# Mutational series of a nanobody against a GIY-YIG domain-containing protein

The target is a GIY-YIG domain-containing protein from Bacteroidota.

Target sequence: MYWVYILYSKKIDKFYIGSTSNIQNRVEFHNSDYNKIWSRRGKPWELVFSHTFDTNTEALKAEKHIKRQKSRTYISKLINEGWKYKLMPR

Starting nanobody, numbered sequentially along the chain: EVQLVESGGGLVQPGRSLTLSCAASGSTSSSYRMGWYRQAPGKQRELVAAIAHIYKTYADSVKGRFTISRDNAKNSIYLQMNSLRPEDTALYYCARRDLLVVDAAYWGQGTQVTVSS

Computed backbone of the complex, before any changes:
């Protein structure tokens, strides 16, 4: 089971998009002292979107798709409406 | 099993206020997104407001008039609707998605809001 996810930081007003096989561990990493990547600047991060896939390939494609849009408006729609195949009603 | 129960709908005059409530029972997840959707006769269901932790989103048509809030101790969200207009008339649905659980999306039965003289 694989996840695409979006974190939000109020501190820096930014989103973080990632994919993982273990969403709980990955969220904990972003908020931990072990986080040495740019996302450490935005702690604390809050999970605001998630979706599951059967394969890692699908999760990575979803992550790349979201990043490629470069659009906060698209991210907001995704958070509100969910992923296009398994969504809360639009 | 999560169940959502909406309350607070009714008939009100234009310019007045209502507060909608949605209580979730049976929930075990602390990471969730909840929101309000509405559907007027002959129209598609639309997002009104949603909240995930502190991240709030509003439809443009309700910004400045409606406020979403959440009370984690009561597993509830609220929609404060001020300056109501006839075009706000709709069936209002509560929805919830648990973010750490696969395919965990839930809907309430809806509560009617009617804004009319």
């Amino acid at each position: 089971m694989y996840w695409v996810y979006i974190l939000y930081s109020k501190k820096i007003d930014k989103f973080y998009i990632g994919s993982t096989s273990n969403i709980q561990n990955r969220v904990e990493f972003h908020n931990s002292d072990y986080n040495k990547i740019w996302s450490r600047r935005g702690k604390p991060w809050e999970l605001v979107f998630s979706h599951t896939f059967d394969t890692n390939t699908e999760a990575l494609k979803a992550e790349k798709h979201i990043k490629r849009q470069k659009s906060r408006t698209y991210i907001s729609k995704l958070i509100n409406e969910g992923w296009k195949y398994k969504l809360m009603p639009r | 099993e999560v169940q959502l129960v909406e309350s607070g709908g009714g008939l009100v005059q234009p310019g007045r206020s209502l507060t909608l409530s949605c209580a979730a029972s049976g929930s075990t997840s602390s990471s969730y997104r909840m929101g309000w959707y509405r559907q007027a006769p002959g129209k598609q269901r639309e997002l009104v407001a949603a909240i995930a932790h502190i991240y709030k989103t509003y439809a443009d048509s309700v910004k400045g008039r409606f406020t979403i809030s959440r009370d984690n101790a009561k597993n509830s969200i609220y929609l404060q609707m001020n300056s109501l207009r006839p075009e706000d008339t709709a069936l209002y649905y509560c929805a919830r998605r648990d973010l750490l659980v696969v395919d965990a999306a839930y809907w309430g039965q809806g509560t009617q809001v009617t804004v009319s003289s």

All structures and binding changes are computational predictions, not laboratory measurements.

## 1. Val102→Pro

Val102, in CDR3 of the starting template, rests against target Met1, Trp3 and Thr52. With Val102→Pro in place, predicted binding rises sharply. Proline touches the same residues, so its ring may help by holding the loop in a suitable shape. Binder His53 and Tyr55 also gain backbone hydrogen bonds to target Glu46. This design becomes the template.

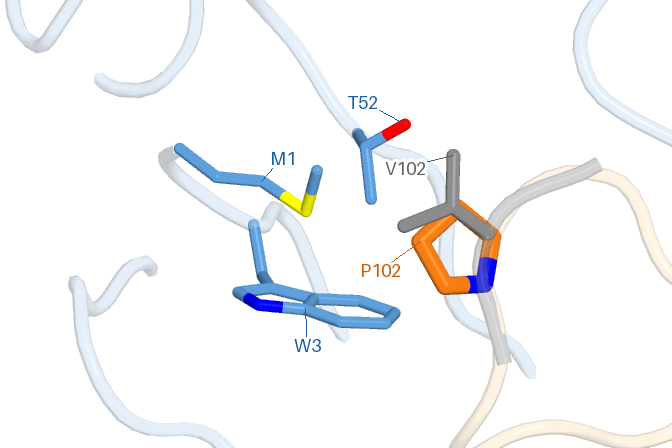
Val102→Pro, with the old side chain gray, the new one orange, and target Met1, Trp3 and Thr52 blue. Throughout, dashed lines are the polar contacts of just the one model drawn; only those that persist from model to model count as bonds in the text.

## 2. Ile54→Asn/Ala105→Tyr

Ile54 in CDR2 touches target Lys10 and hydrogen-bonds through its backbone to Glu46; Ala105 in CDR3 has no stable contact. Together, the mutations are predicted to help binding. Asn54 adds a side-chain hydrogen bond to target Glu46, and Tyr105 reaches target Lys86 and Leu87. Binder Tyr37 and Arg45 now meet target Met88 and Pro89, respectively. Better polar matching, broader packing or both could be responsible. Both mutations enter the template.

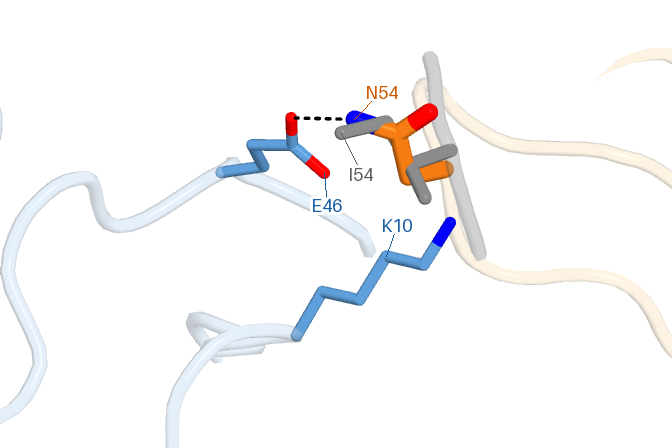
Ile54→Asn beside target Lys10 and Glu46.

## 3. Thr57→Ile/Leu99→Tyr/Leu100→Val

Thr57 in CDR2 hydrogen-bonds to target Asn80. In CDR3, Leu99 lies along target strand residues Leu47, Val48 and Phe49, its backbone bonded to Ser50, while Leu100 contacts target Ile23 and Leu47. The computed effect on binding is strongly unfavorable. No reliable binding arrangement emerges, so the cause is unresolved, although isoleucine lacks threonine's hydroxyl and tyrosine may crowd the strand.

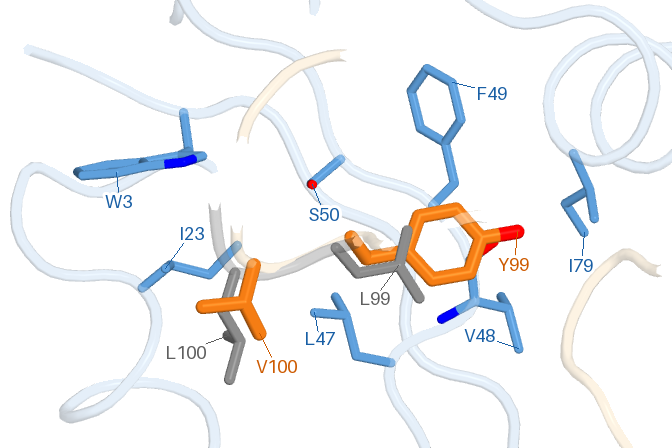
Leu99→Tyr/Leu100→Val with target Ile23, Leu47, Val48, Phe49 and Ser50.

## 4. Ser29→Asp/Thr57→Asn/Leu100→Phe

Ser29 in CDR1 has no consistent partner, Thr57 bonds to target Asn80, and Leu100 touches target Ile23 and Leu47. The combination greatly destabilizes the modelled complex. Asn57 preserves the hydrogen bond and Phe100 additionally reaches target Gln24 and Val27, but framework contacts with target Met88 and Pro89 disappear. The larger ring may disturb how the binder sits, though its effect is not isolated.

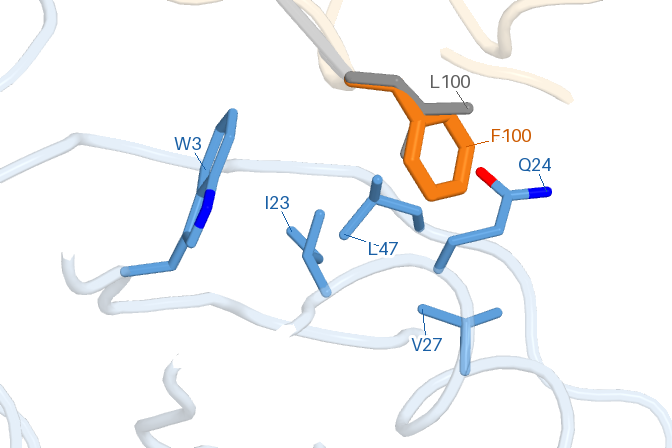
Leu100→Phe among target Trp3, Ile23, Gln24, Val27 and Leu47.

## 5. Ser31→Thr/Leu99→Gly

Ser31 in CDR1 grazes target Leu47, whereas Leu99 covers target Leu47 through Phe49. The pair appears highly detrimental to predicted binding. The binder cannot be placed with confidence. Glycine removes a hydrophobic side chain and loosens the backbone, a plausible cause, although Thr31 may contribute.

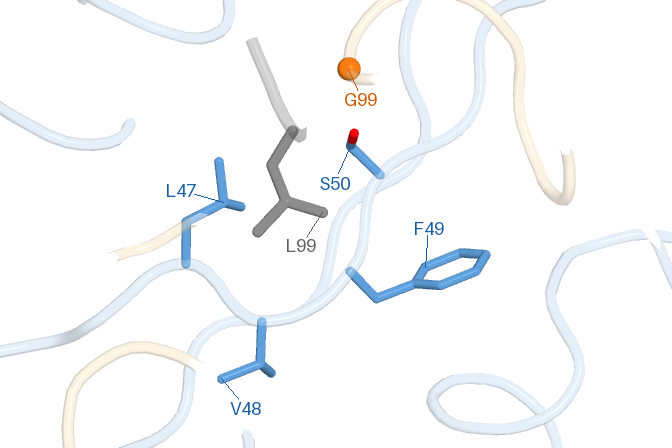
Leu99→Gly overlaid on the template's pose, with target Leu47 through Ser50.

## 6. Leu99→Ile

Leu99, which sits against target Leu47, Val48 and Phe49, now changes alone. With isoleucine in place, predicted binding falls steeply. Ile99 retains these contacts and the backbone bond to target Ser50, but the binder shifts and loses target Met88 and Pro89. Branching next to the backbone probably fits poorly here, suggesting that hydrophobicity alone is insufficient.

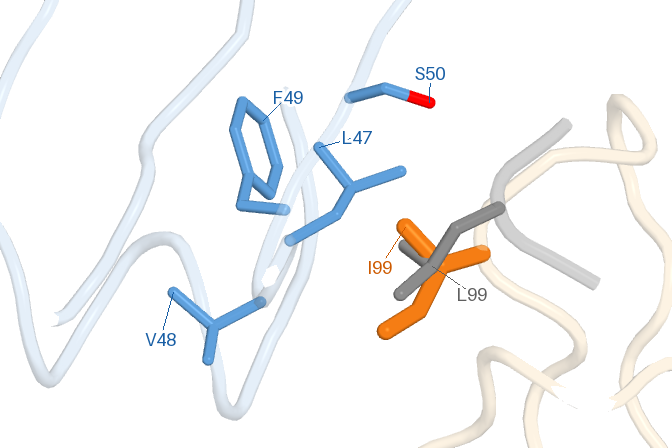
Leu99→Ile against target Leu47, Val48, Phe49 and Ser50.

## 7. Val101→Pro

Val101 in CDR3 only brushes target Trp3. Proline here is predicted to hurt binding severely. Pro101 settles against target Trp3 and Ile23, yet hydrogen bonds from binder Tyr37 to target Asn80 and binder Arg97 to target Ser50 are lost. A second proline beside Pro102 may constrain the loop in a less suitable shape.

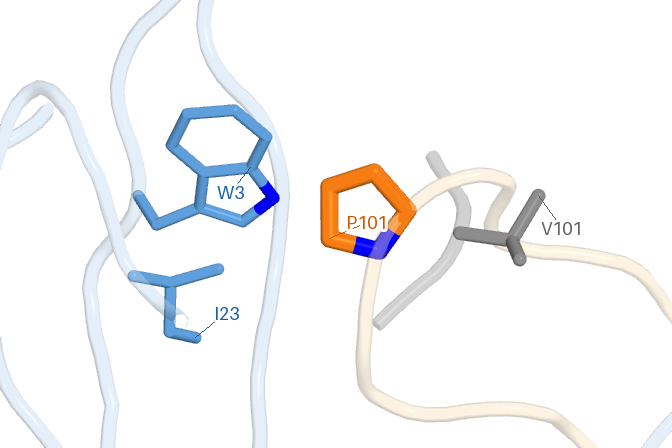
Val101→Pro near target Trp3 and Ile23.

## 8. Tyr55→Phe

Tyr55 in CDR2 nestles among target Tyr8, Phe15, Val48 and Ile79. The computed effect of Tyr55→Phe on binding is about neutral. Phenylalanine keeps the same neighbors, implying that this hydrophobic patch depends on the ring more than the hydroxyl. The template retains tyrosine.

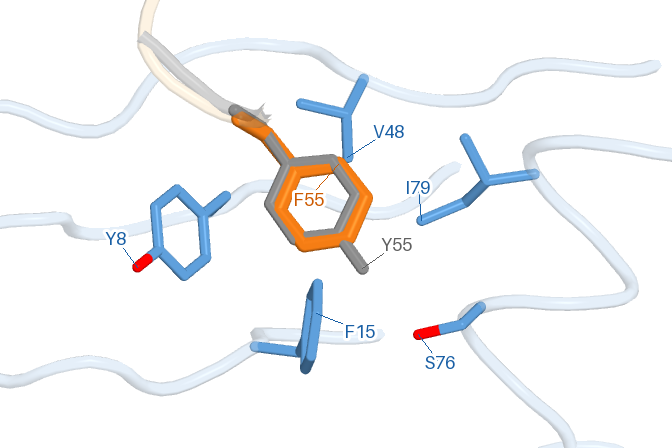
Tyr55→Phe among target Tyr8, Phe15, Val48, Ser76 and Ile79.

## 9. Tyr55→Glu/Asp103→Gly

Tyr55 occupies that hydrophobic patch, while Asp103 in CDR3 skims target His51, Thr52 and Lys86. These mutations appear very damaging to predicted binding. No dependable model of the complex results. Placing a carboxylate among nonpolar residues is probably costly, and glycine may also slacken CDR3; the effects cannot be separated.

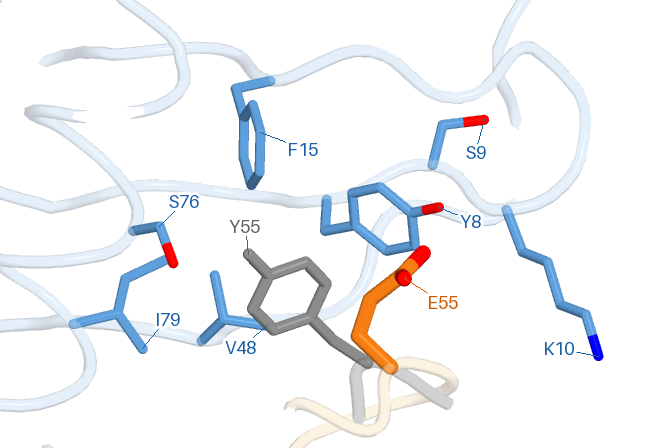
Tyr55→Glu overlaid on the template's pose, near target Tyr8, Lys10, Phe15 and Ile79.

## 10. Arg97→Ser

Arg97 in CDR3 hydrogen-bonds to both the backbone and side chain of target Ser50. Its replacement markedly destabilizes the modelled complex. Ser97 makes no lasting contact, and the binder loses packing at target Lys86, Met88 and Pro89. Serine is presumably too short to reach the strand or support the surrounding interface.

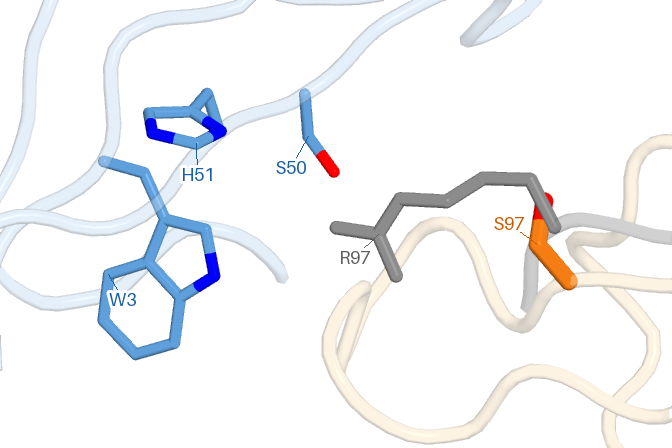
Arg97→Ser with target Trp3, Ser50 and His51.

## 11. Arg33→Tyr/Ala50→Gln/Tyr105→Ile

Arg33 in CDR1 hydrogen-bonds to target Ile79 and Asn80, Ala50 in CDR2 grazes target Asn80, and Tyr105 leans on target Lys86 and Leu87. With all three mutations in place, predicted binding drops substantially. Tyr33 touches target Val48 and Ile79 without hydrogen bonds, Gln50 remains marginal, and Ile105 disengages. Binder Tyr37 also loses its bond to target Asn80. Both polar and packing losses may contribute.

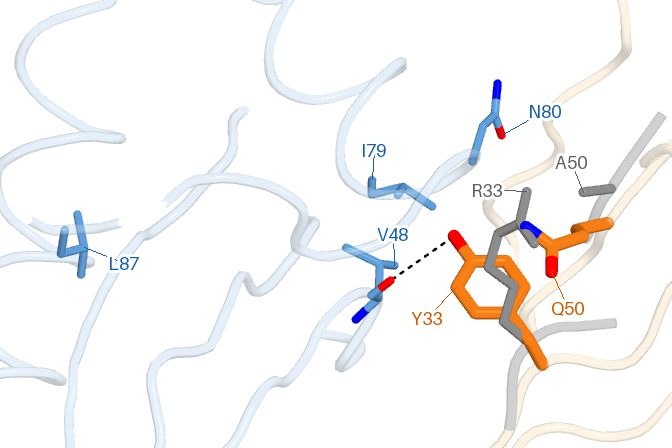
Arg33→Tyr/Ala50→Gln near target Val48, Ile79, Asn80 and Leu87.

## 12. Arg97→Lys/Val101→Ile/Asp103→Ile

Arg97 bonds to target Ser50, Val101 brushes target Trp3, and Asp103 lightly contacts target His51, Thr52 and Lys86. This set is expected to hurt binding. Lys97 scarcely reaches target Ser50, Ile101 stays peripheral, and Ile103 has no steady partner. Positive charge alone may not replace arginine's fit, although the isoleucines could share responsibility.

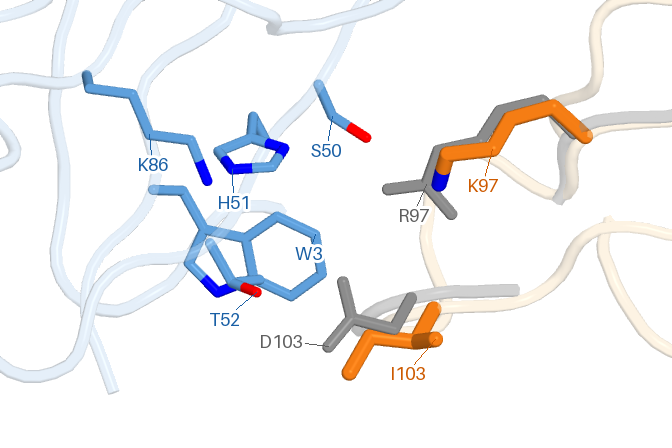
Arg97→Lys/Asp103→Ile with target Ser50, His51, Thr52 and Lys86.

## 13. Leu99→Asp/Leu100→Gln

Together, these leucines cover target Ile23 and Leu47 through Phe49. The substitutions are predicted to destabilize the complex severely. The binder's position becomes uncertain, so no new contacts can be assigned. Charged and polar groups would likely shed water here without finding compensating partners.

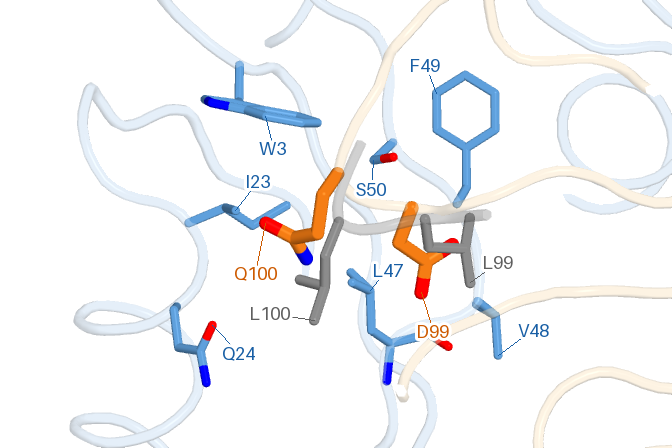
Leu99→Asp/Leu100→Gln overlaid on the template's pose, with target Ile23 and Leu47 through Ser50.

## 14. Leu100→Ile

Leu100 bridges target Ile23, in a helix, and target Leu47, in a strand. Leu100→Ile appears strongly detrimental to predicted binding. Ile100 keeps only target Ile23, the binder moves, and its Tyr37 loses both the bond to target Asn80 and contact with Met88. As at position 99, branching near the backbone may alter how the loop sits.

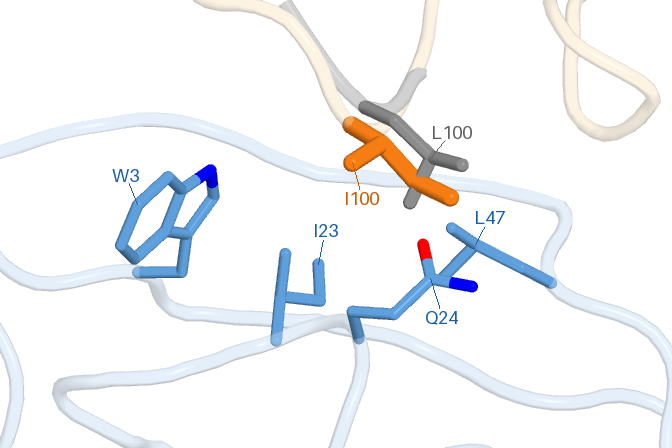
Leu100→Ile beside target Trp3, Ile23, Gln24 and Leu47.

## 15. Arg33→Asn/His53→Gly/Arg97→His

Arg33 bonds to target Ile79 and Asn80, His53 in CDR2 touches target Glu46, and Arg97 bonds to target Ser50. With these mutations in place, predicted binding rises. Asn33 hydrogen-bonds to the backbone of target Val48, while Gly53 and His97 make only faint contacts. Binder Tyr105 gains target Gly82 and a bond to the Trp83 backbone, although binder Leu100 loses its packing. Smaller side chains may let the surfaces settle differently, but no single mutation can be credited. All three enter the template.

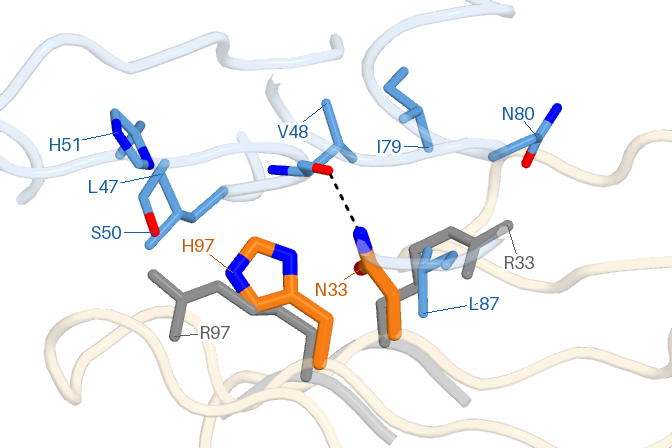
Arg33→Asn/Arg97→His with target Val48, Ser50, Ile79 and Asn80.

## 16. Asp103→Ile

In this template, Asp103 forms a salt bridge with target Lys86. The mutation leaves predicted binding essentially unchanged. Ile103 grazes target His51 and Thr52, and binder His97 gains a hydrogen bond to the backbone of target Ser50. The salt bridge may contribute little, or the new bond may offset its loss. Aspartate is retained.

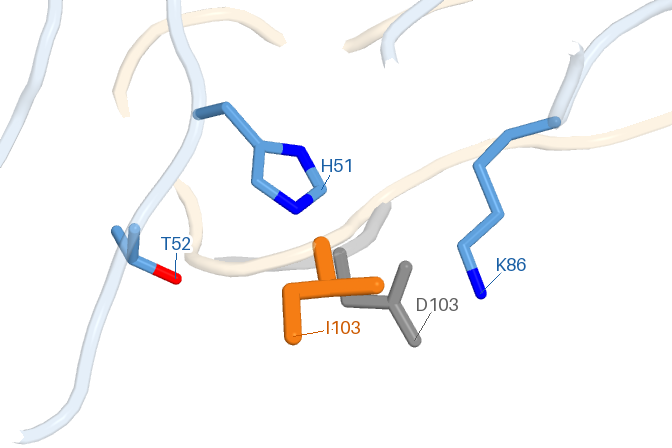
Asp103→Ile near target His51, Thr52 and Lys86.

## Final design and target preferences

Design 15 ranks highest, with predicted binding far above the start. It carries Arg33→Asn/His53→Gly/Ile54→Asn/Arg97→His/Val102→Pro/Ala105→Tyr.

Final sequence: EVQLVESGGGLVQPGRSLTLSCAASGSTSSSYNMGWYRQAPGKQRELVAAIAGNYKTYADSVKGRFTISRDNAKNSIYLQMNSLRPEDTALYYCARHDLLVPDAYYWGQGTQVTVSS

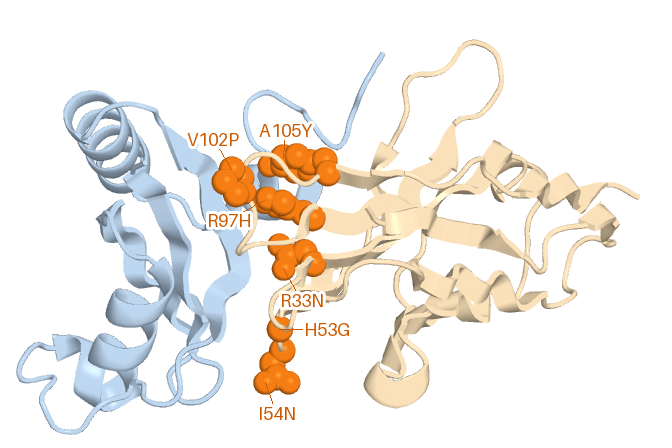
The final complex, with the target pale blue, the binder pale orange and side chains differing from the start as orange spheres.

The predictions favor a binder that covers the target strand from Glu46 to Thr52 and its flanking patches. Nonpolar packing calls for leucine at binder position 99 against target Leu47 through Phe49, an aromatic ring at 55 against target Tyr8, Phe15 and Ile79, and proline at 102 beside target Trp3. Hydrogen bonds come from binder Tyr37 and Thr57 to target Asn80, binder Asn54 to target Glu46, and binder Asn33 to target Val48. Binder Tyr105, with framework Arg45 and Trp107, extends the interface onto the target's C-terminal loop. Asn33, Gly53, Asn54, His97 and Tyr105 are supported only in combination.

In the binder, the predictions disfavor isoleucine at 99 or 100, proline at 101 and serine at 97. Combined mutations also caution against glycine, aspartate or tyrosine at 99 and glutamate at 55. Added local contacts are best judged across the whole interface, since poorer designs repeatedly lose framework packing on target Met88 or Pro89.